Student: The target is an HTH cro/C1-type domain-containing protein.

Target sequence: MAKTLSTLTEALLETADDMHSVGLMGDDTYRKITVRHLGPDAPPTAAPITPDEIRGVREEAHLSQAALAKYLNLTTGYVSQLERGTKQAKGPALALLNVIRRKGIEVVQ

Starting minibinder: MSEEEKMRLIMKIVMYYLGKIEKSKTYRDFKFYMNLFAIDLFSQPYLSFKEKQKGVDMFFEGLEEIERRRNQ

Modelled complex:
């Protein structure tokens, strides 16, 4: 199960995503922040997640696109775009999707 | 501005907003001061983009420290 984030951590992560998305925060700092808060020993490099893998993560969790969007603080339309490949997952969404993918894979084994 | 004066300015801005955040209790107040930090820092006319990015780095290190103390 994913850990519950504190209110400060939620604000911190959203702000990091905003600053990174407009170039105010560098990739190294953004990666350090997102890795730290998504797990103590997250992999040093998050692999890009494919549209099919995003759909798989959602379906394994038994979530609609709307429900996943709510968990990620995204719109349902944006989640649909990620699953169609018209948008690429970035920042906290990428890191969180990769954590969910890894935990699901480990559970099946 | 000298490099020392620029660093002192960055530290002043960072510490001011970290102080406000440390006293805050709600998501709304956290985001309010985090956004004001960005506006204040990035409006500075004599700081380069790299110096502003350093200020962002320092600010987030402070946020992590506040978060750590809250978990004690």
């Amino acid at each position: 199960m994913a850990k519950t984030l504190s209110t400060l951590t939620e604000a911190l992560l959203e702000t990091a995503d905003d600053m990174h998305s407009v170039g105010l925060m560098g990739d190294d700092t953004y990666r350090k922040i997102t890795v730290r808060h998504l797990g103590p020993d997250a992999p040093p490099t998050a692999a890009p997640i494919t549209p099919d893998e995003i759909r798989g993560v959602r379906e394994e969790a038994h979530l609609s696109q709307a429900a996943l969007a709510k968990y990620l603080n995204l719109t349902t339309g944006y989640v649909s775009q990620l699953e169609r490949g018209t948008k690429q997952a970035k920042g906290p969404a990428l890191a969180l999707l990769n954590v969910i993918r890894r935990k699901g894979i480990e559970v099946v084994q | 501005m000298s490099e020392e004066e620029k660093m002192r300015l960055i530290m002043k801005i960072v510490m001011y907003y970290l102080g406000k955040i440390e006293k805050s209790k709600t998501y709304r107040d956290f985001k309010f001061y985090m956004n004001l930090f960005a506006i204040d820092l990035f409006s500075q006319p004599y700081l380069s983009f790299k110096e502003k990015q350093k200020g962002v780095d320092m600010f987030f290190e402070g946020l992590e420290e506040i978060e750590r103390r809250r978990n004690q």

Tutor: All structures and binding effects here are computed predictions, not laboratory measurements.

Student: In the binder, Gln53 to Val, Glu61 to Asn and Glu64 to Lys: good idea or bad idea for binding?

Tutor: Bad idea; predicted binding drops sharply. Originally, Gln53 hydrogen-bonds to the backbone of target Gly23, Glu61 has no steady partner, and Glu64 forms a salt bridge with target Arg36 and a hydrogen bond with His37. The mutant cannot be placed reliably. Lysine may repel Arg36, but the mutations' effects cannot be separated. The starting design remains the running best.

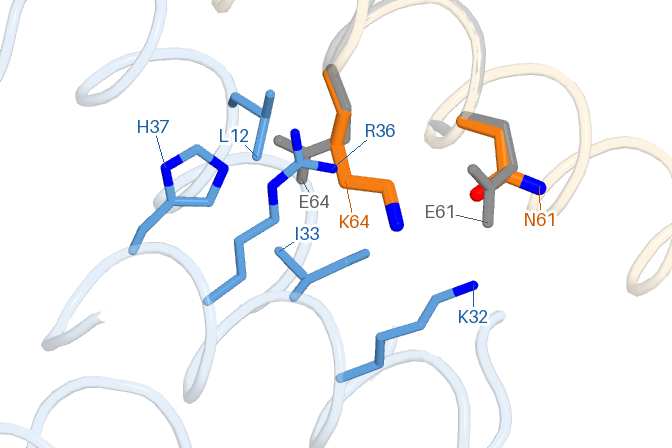
Glu64 to Lys and Glu61 to Asn near target Lys32, Arg36 and His37, with old side chains gray, new ones orange and target residues blue. Dashes in these pictures mark polar contacts in a single prediction; some don't hold up in repeat predictions, and the text doesn't count them.

Student: What is the expected effect of Phe60 to Leu on binding?

Tutor: It is expected to diminish binding greatly. Phe60, on the binder's third helix, rests against a mostly hydrophobic patch of target Leu12, Thr15, Ala16, Met19, Met25 and Ile33. With leucine, no convincing complex emerges, suggesting that this design depends on the ring's broad coverage.

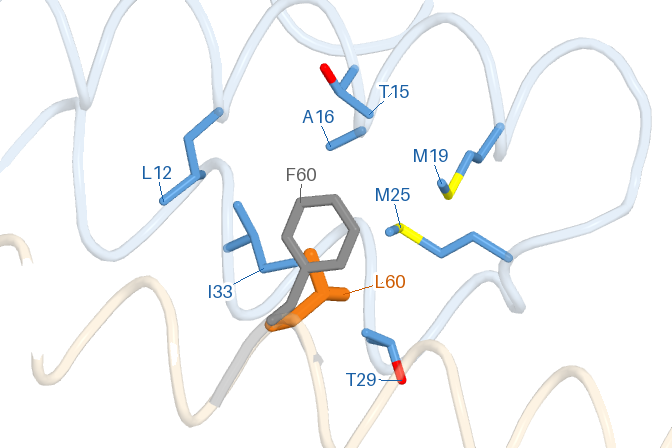
Phe60 to Leu among target Leu12, Met19, Met25 and Ile33.

Student: How would you describe the impact of Glu64 to Val?

Tutor: Negligible, the predictions suggest. Valine still touches target Arg36 but gives up the salt bridge and the hydrogen bond to target His37. Binder Glu67 now pairs with Arg36 and leans on His37, which may compensate. The running best keeps Glu64.

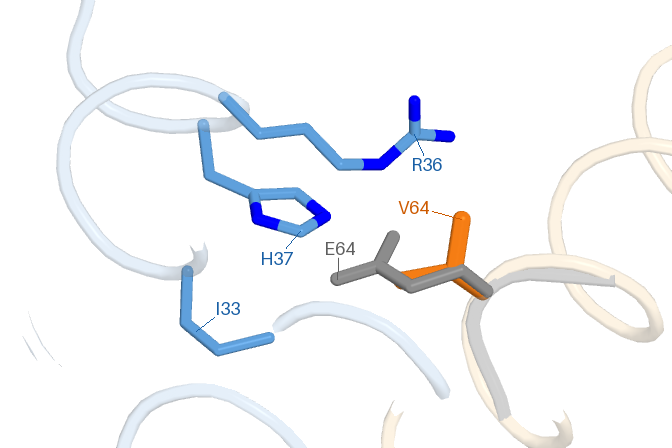
Glu64 to Val beside target Ile33, Arg36 and His37.

Student: What is the expected affinity change for Phe60 to Trp?

Tutor: A large predicted decrease. Where phenylalanine nestles among target Leu12, Met19, Met25 and Ile33, tryptophan leaves the binder without a dependable placement. Its larger ring system is probably a poor fit for the space.

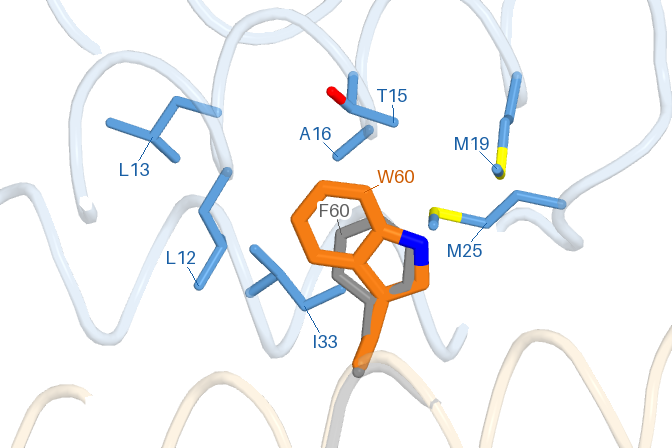
Phe60 to Trp among target Leu12, Ala16, Met19 and Met25.

Student: Is Glu61 to Ile a good idea or a bad one?

Tutor: Neither, really. Predicted binding holds steady. Neither residue keeps a contact with the target from this third-helix position. Nearby, binder Glu64 loses its hydrogen bond to target His37, while binder Glu67 settles against that histidine. The mutation is not kept.

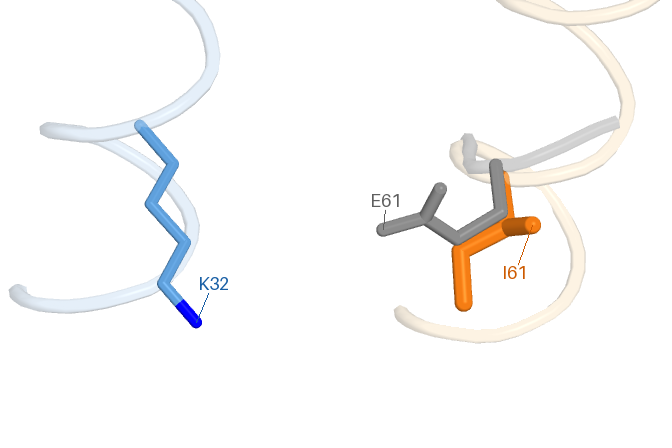
Glu61 to Ile near target Lys32.

Student: What effect should I expect from Lys31 to Arg, Phe60 to Glu and Glu64 to Arg together?

Tutor: They are expected to diminish binding. Arg31 keeps lysine's salt bridges to target Glu14 and Asp18. Glu60 abandons most of the hydrophobic patch and bonds with target Arg36 and His37, which Arg64 no longer holds. The binder shifts, and its Phe49, Gln53 and Val56 lose contacts with target Leu24, Gly23 and Met19, respectively. Lost hydrophobic packing is a plausible cause, though no mutation is isolated.

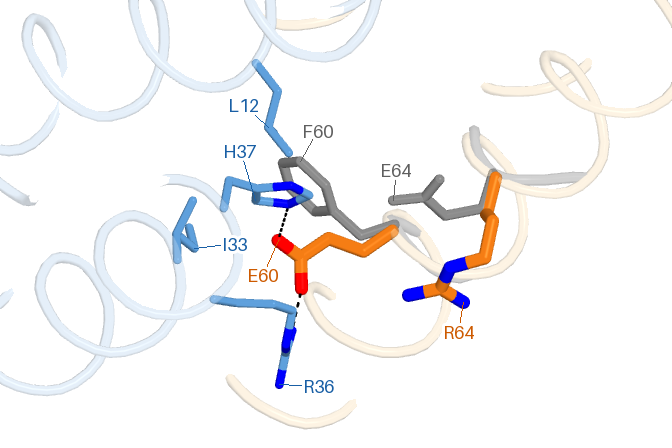
Phe60 to Glu and Glu64 to Arg near target Leu12, Arg36 and His37.

Student: How would you describe the impact of Gln53 to Asp?

Tutor: Most likely negligible, going by the prediction. Aspartate trades the hydrogen bond to target Gly23 for bonds to the Gly26 backbone and Thr29. Binder Asp57 in turn loses its bond to Thr29 and gains a salt bridge with target Lys32. It looks like an even exchange, and Gln53 stays.

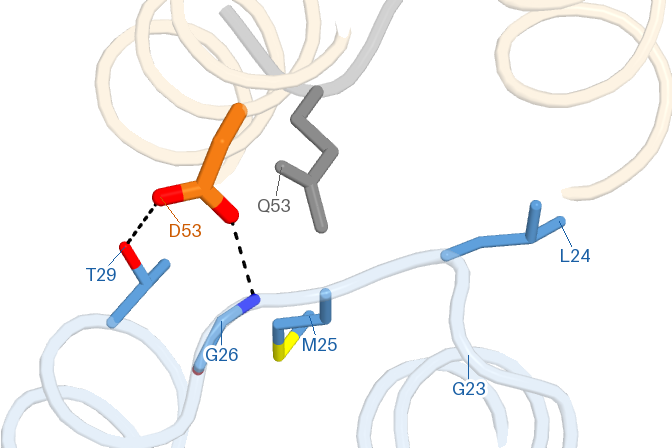
Gln53 to Asp beside target Gly23, Gly26 and Thr29.

Student: What affinity change is expected for Met34 to Leu, Gln53 to Asn and Glu67 to Ile?

Tutor: A decrease is predicted. In the running best, Met34 on the second helix lies against target Ala11, Leu12 and Thr15, while binder Gln53 and Glu67 hydrogen-bond to target Gly23 and Thr9. How the mutant sits is uncertain, so the contacts cannot tell us which change hurts.

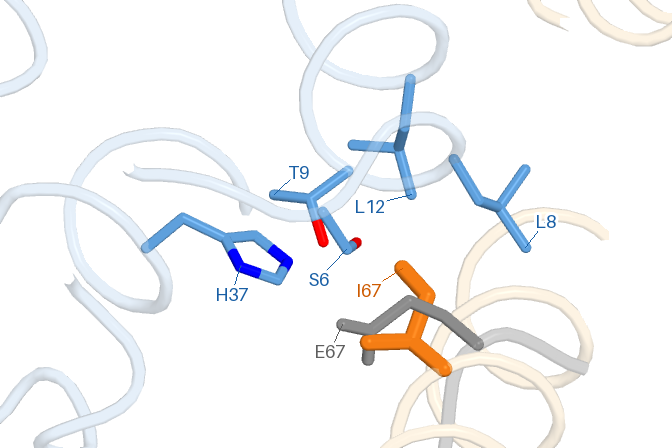
Glu67 to Ile near target Leu8, Thr9, Leu12 and His37.

Student: Tyr27 to Leu, Phe49 to Tyr and Glu61 to Lys: good idea or bad?

Tutor: Bad idea; modelled binding drops. Binder Tyr27 normally covers target Thr7, Glu10 and Ala11 and hydrogen-bonds to Glu14. Binder Phe49 touches target Leu24, while Glu61 has no regular partner. Leucine cannot supply tyrosine's hydrogen bond, which may matter, but this combined design yields no trustworthy structure to settle it.

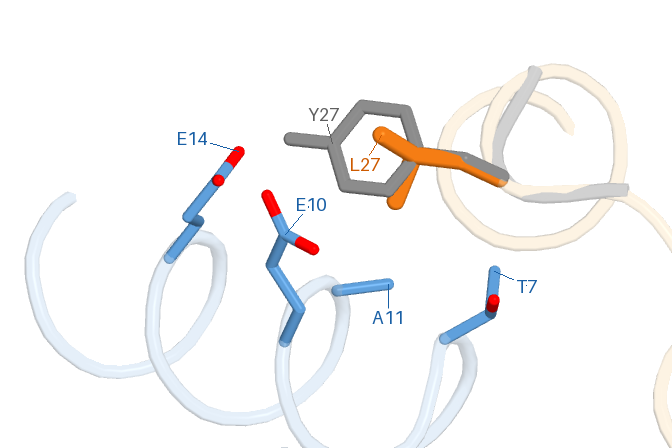
Tyr27 to Leu beside target Thr7, Glu10, Ala11 and Glu14.

Student: In short, what is the expected effect of Phe49 to Val, Phe60 to Lys and Glu64 to Met?

Tutor: They are expected to diminish binding severely. The design removes the rings facing target Leu24 and the hydrophobic patch, along with the charge paired with target Arg36, and it finds no clear way to dock. Burying lysine in that patch is probably costly, though the other mutations may contribute.

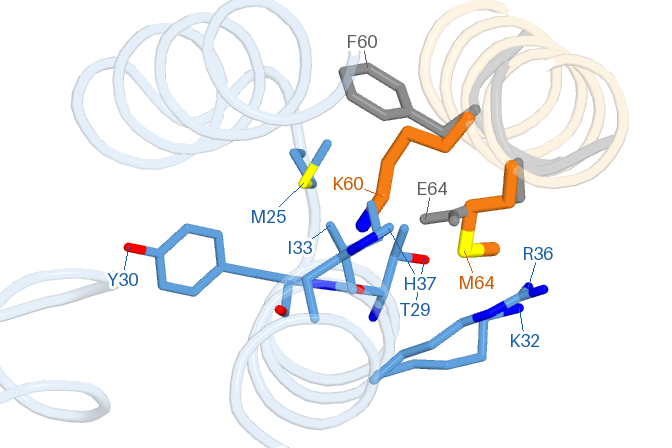
Phe60 to Lys and Glu64 to Met near target Met25, Ile33 and Arg36.

Student: How would you describe the impact of Lys31 to Arg alone?

Tutor: Positive, according to the prediction, and this becomes the running best. Like lysine, this second-helix arginine lies along target Ala11 and Glu14, hydrogen-bonds to Thr15 and pairs with Asp18, although the salt bridge to Glu14 disappears. Its broad, flat charged group may offer better bonding geometry, but the contacts alone do not explain the gain.

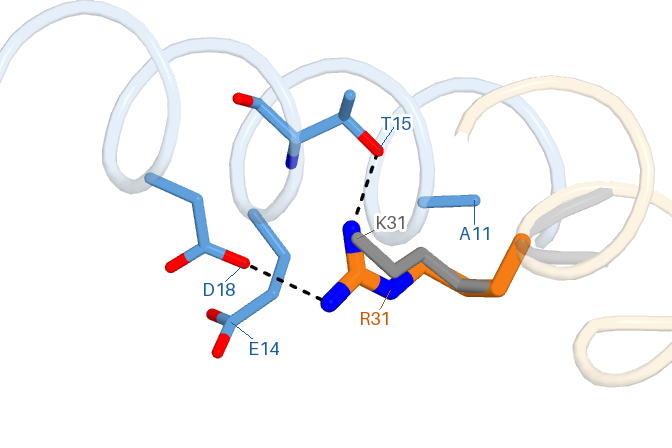
Lys31 to Arg beside target Ala11, Glu14, Thr15 and Asp18.

Student: What is the expected affinity change for Phe42 to Tyr?

Tutor: None to speak of is predicted. Either ring reaches from the binder's second helix to target Leu24, and the added hydroxyl finds no partner on the target. Phe42 stays.

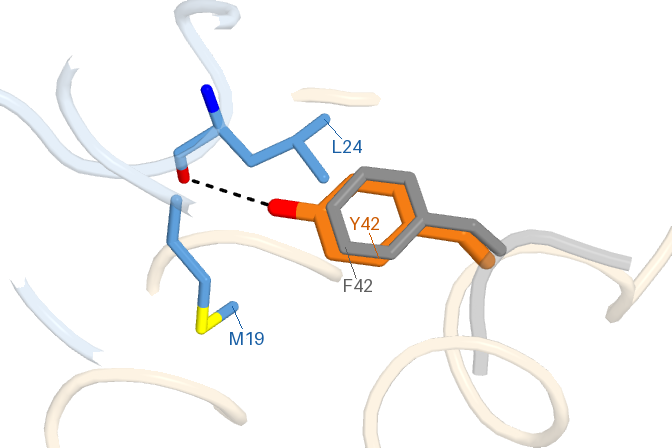
Phe42 to Tyr near target Met19 and Leu24.

Student: Lys54 to Phe: good idea or bad idea for binding?

Tutor: Neither; computed binding holds steady. In the running best, binder Lys54 touches Val107 at the target's C-terminal end and hydrogen-bonds to the backbones of Glu106, Val107 and Gln109. Phenylalanine loses these contacts and the binder shifts, so they seem to contribute little. Lys54 stays.

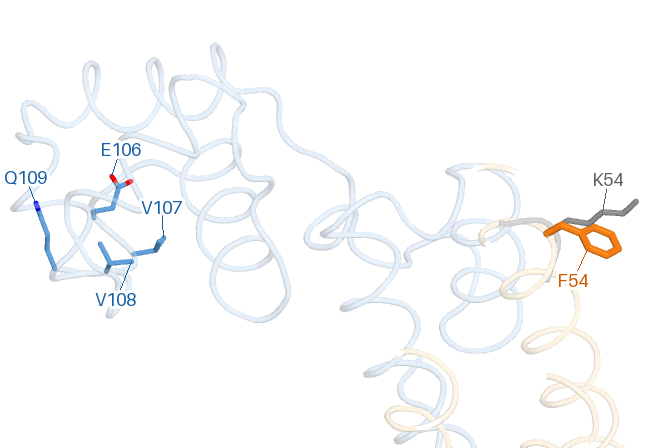
Lys54 to Phe near target Glu106, Val107 and Gln109.

Student: What is the expected effect of Glu64 to Phe?

Tutor: It is expected to enhance binding greatly. Glutamate's salt bridge to target Arg36 and hydrogen bond to His37 give way to a ring lying against Lys32, Ile33, Arg36 and His37, while the binder backbone here hydrogen-bonds to Arg36. The binder shifts, its Asp57 pairing with target Lys32 and its Glu67 with Arg36. Lysine and arginine have long nonpolar stems, so the ring probably adds packing while neighboring acids satisfy their charges. Phe64 joins Arg31 in the running best.

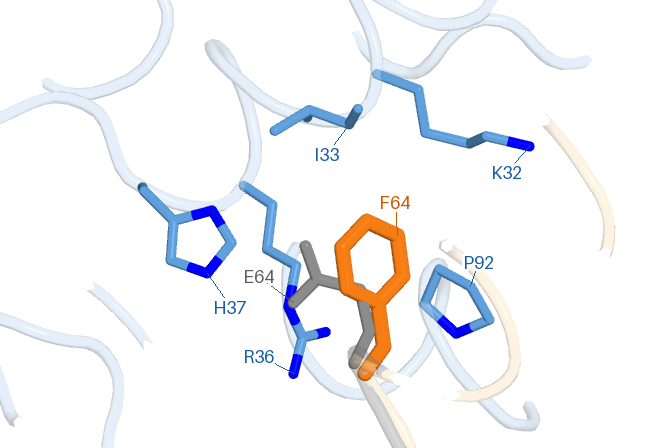
Glu64 to Phe beside target Lys32, Ile33, Arg36 and His37.

Student: How would you describe the impact of Phe49 to Tyr alone?

Tutor: Negligible, as modelled. This third-helix residue exchanges packing against target Leu24 for a hydrogen bond to the Gly23 backbone. Binder Gln53 moves from Gly23 to the backbones of target Leu24 and Gly26, also touching Met25. The changes seem to balance, and the running best is unchanged.

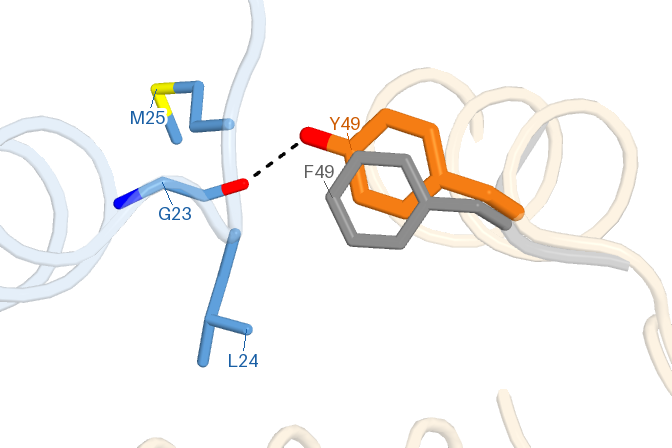
Phe49 to Tyr beside target Gly23, Leu24 and Met25.

Student: What affinity change is expected for Lys12 to Glu, Phe49 to Tyr and Gln53 to Leu?

Tutor: A predicted increase, and all three enter the running best. Tyr49 takes over glutamine's hydrogen bond to target Gly23, while Leu53 covers target Leu24, formerly Phe49's partner, and Met25. Position 12, on the binder's first helix, has no lasting target contact either way. This arrangement plausibly suits a loop with exposed backbone and oily side chains. Tyr49 alone is not enough, but no single mutation can be credited.

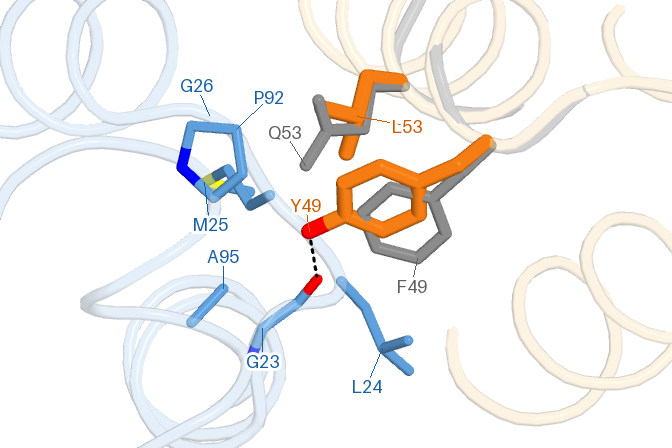
Gln53 to Leu and Phe49 to Tyr beside target Gly23, Leu24 and Met25.

Student: Is Tyr49 to His a good idea or a bad one?

Tutor: Neither, really. Predicted binding stays level. Histidine can also donate a hydrogen bond, and it preserves the link to the backbone of target Gly23. The running best keeps Tyr49.

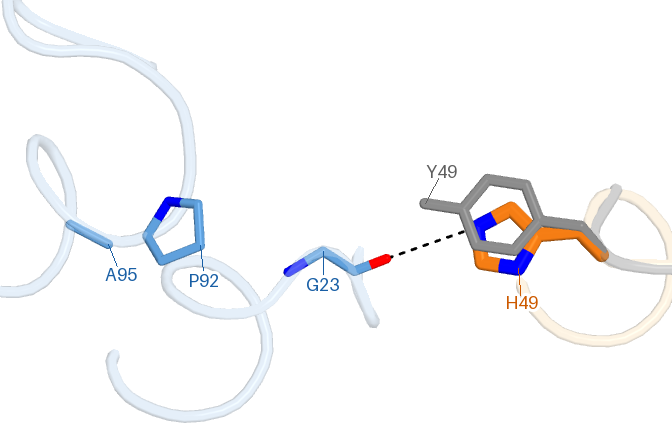
Tyr49 to His near target Gly23, Pro92 and Ala95.

Student: What effect should I expect from Arg31 to Gly?

Tutor: It is expected to diminish binding. Glycine only grazes target Ala11, losing arginine's packing against Glu14, hydrogen bond to Thr15 and salt bridge with Asp18. Binder Phe30 also parts from Ala11. These losses likely explain the drop, and glycine may loosen the helix too. Arg31 stays.

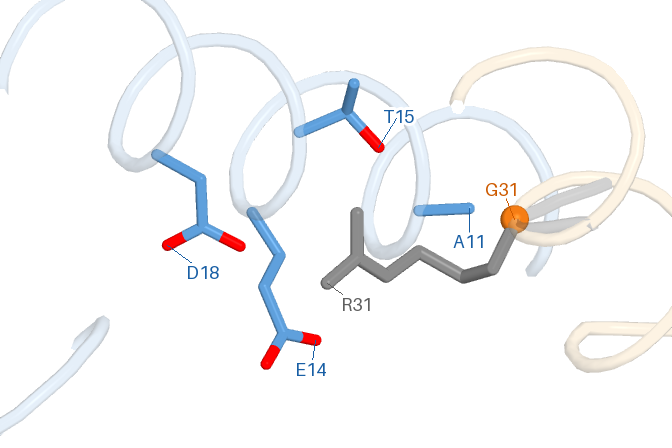
Arg31 to Gly beside target Ala11, Glu14, Thr15 and Asp18.

Student: How would you describe the impact of Phe60 to Ile?

Tutor: Negligible in the prediction, so Phe60 stays. Isoleucine keeps target Met25 and Ile33 and adds Thr29, but no longer reaches Leu12, Ala16 or Met19. Binder Glu61 and Glu67 also lose packing against target Lys32 and Leu12, respectively. The contacts do not explain why this is tolerated when leucine is so costly. The improved interface may cushion a smaller residue, but side-chain shape and the surrounding design both differ.

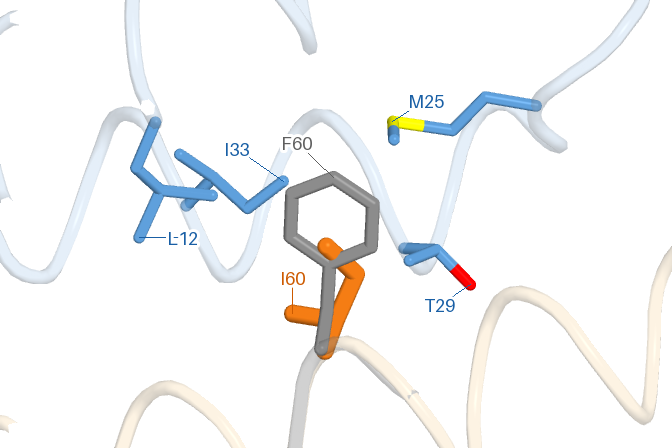
Phe60 to Ile among target Leu12, Met25, Thr29 and Ile33.

Student: Which design is best overall?

Tutor: The one carrying Lys12 to Glu, Lys31 to Arg, Phe49 to Tyr, Gln53 to Leu and Glu64 to Phe. It is predicted to bind far better than the starting design, with a confidently modelled interface.

Its sequence: MSEEEKMRLIMEIVMYYLGKIEKSKTYRDFRFYMNLFAIDLFSQPYLSYKEKLKGVDMFFEGLFEIERRRNQ

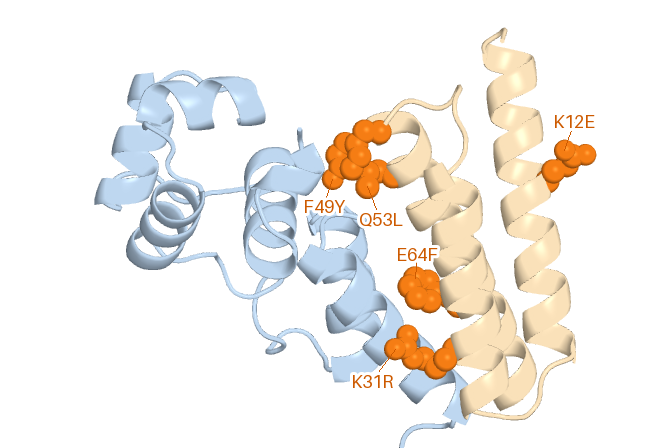
The whole final complex, with the target pale blue, the binder pale orange and side chains that differ from the start as orange spheres.

Student: What does this target want from a binder?

Tutor: The predictions favor a hydrophobic center on the binder's third helix. Phe60 covers target Leu12, Ala16, Met19, Met25 and Ile33, and Phe64 extends the packing to target Lys32, Arg36 and His37, a gain that valine does not deliver. At the target loop from Gly23 to Met25, they favor a hydrogen-bond donor at binder position 49, tyrosine or histidine, alongside leucine at 53.

Around that center, they favor complementary charges: binder Arg31 facing target Asp18, with binder Asp57, Glu61 and Glu67 meeting target Lys32 and Arg36. Binder Tyr27, Phe30 and Met34 line the target helix from Thr7 to Thr15, although their individual contributions are unresolved.

The predictions argue against glycine at binder position 31 and, at least in the starting design, leucine or tryptophan at 60, while isoleucine there is tolerated in the improved one. A charge at 60 or a positive charge at 64 also looks unfavorable, though that evidence comes only from designs with several mutations.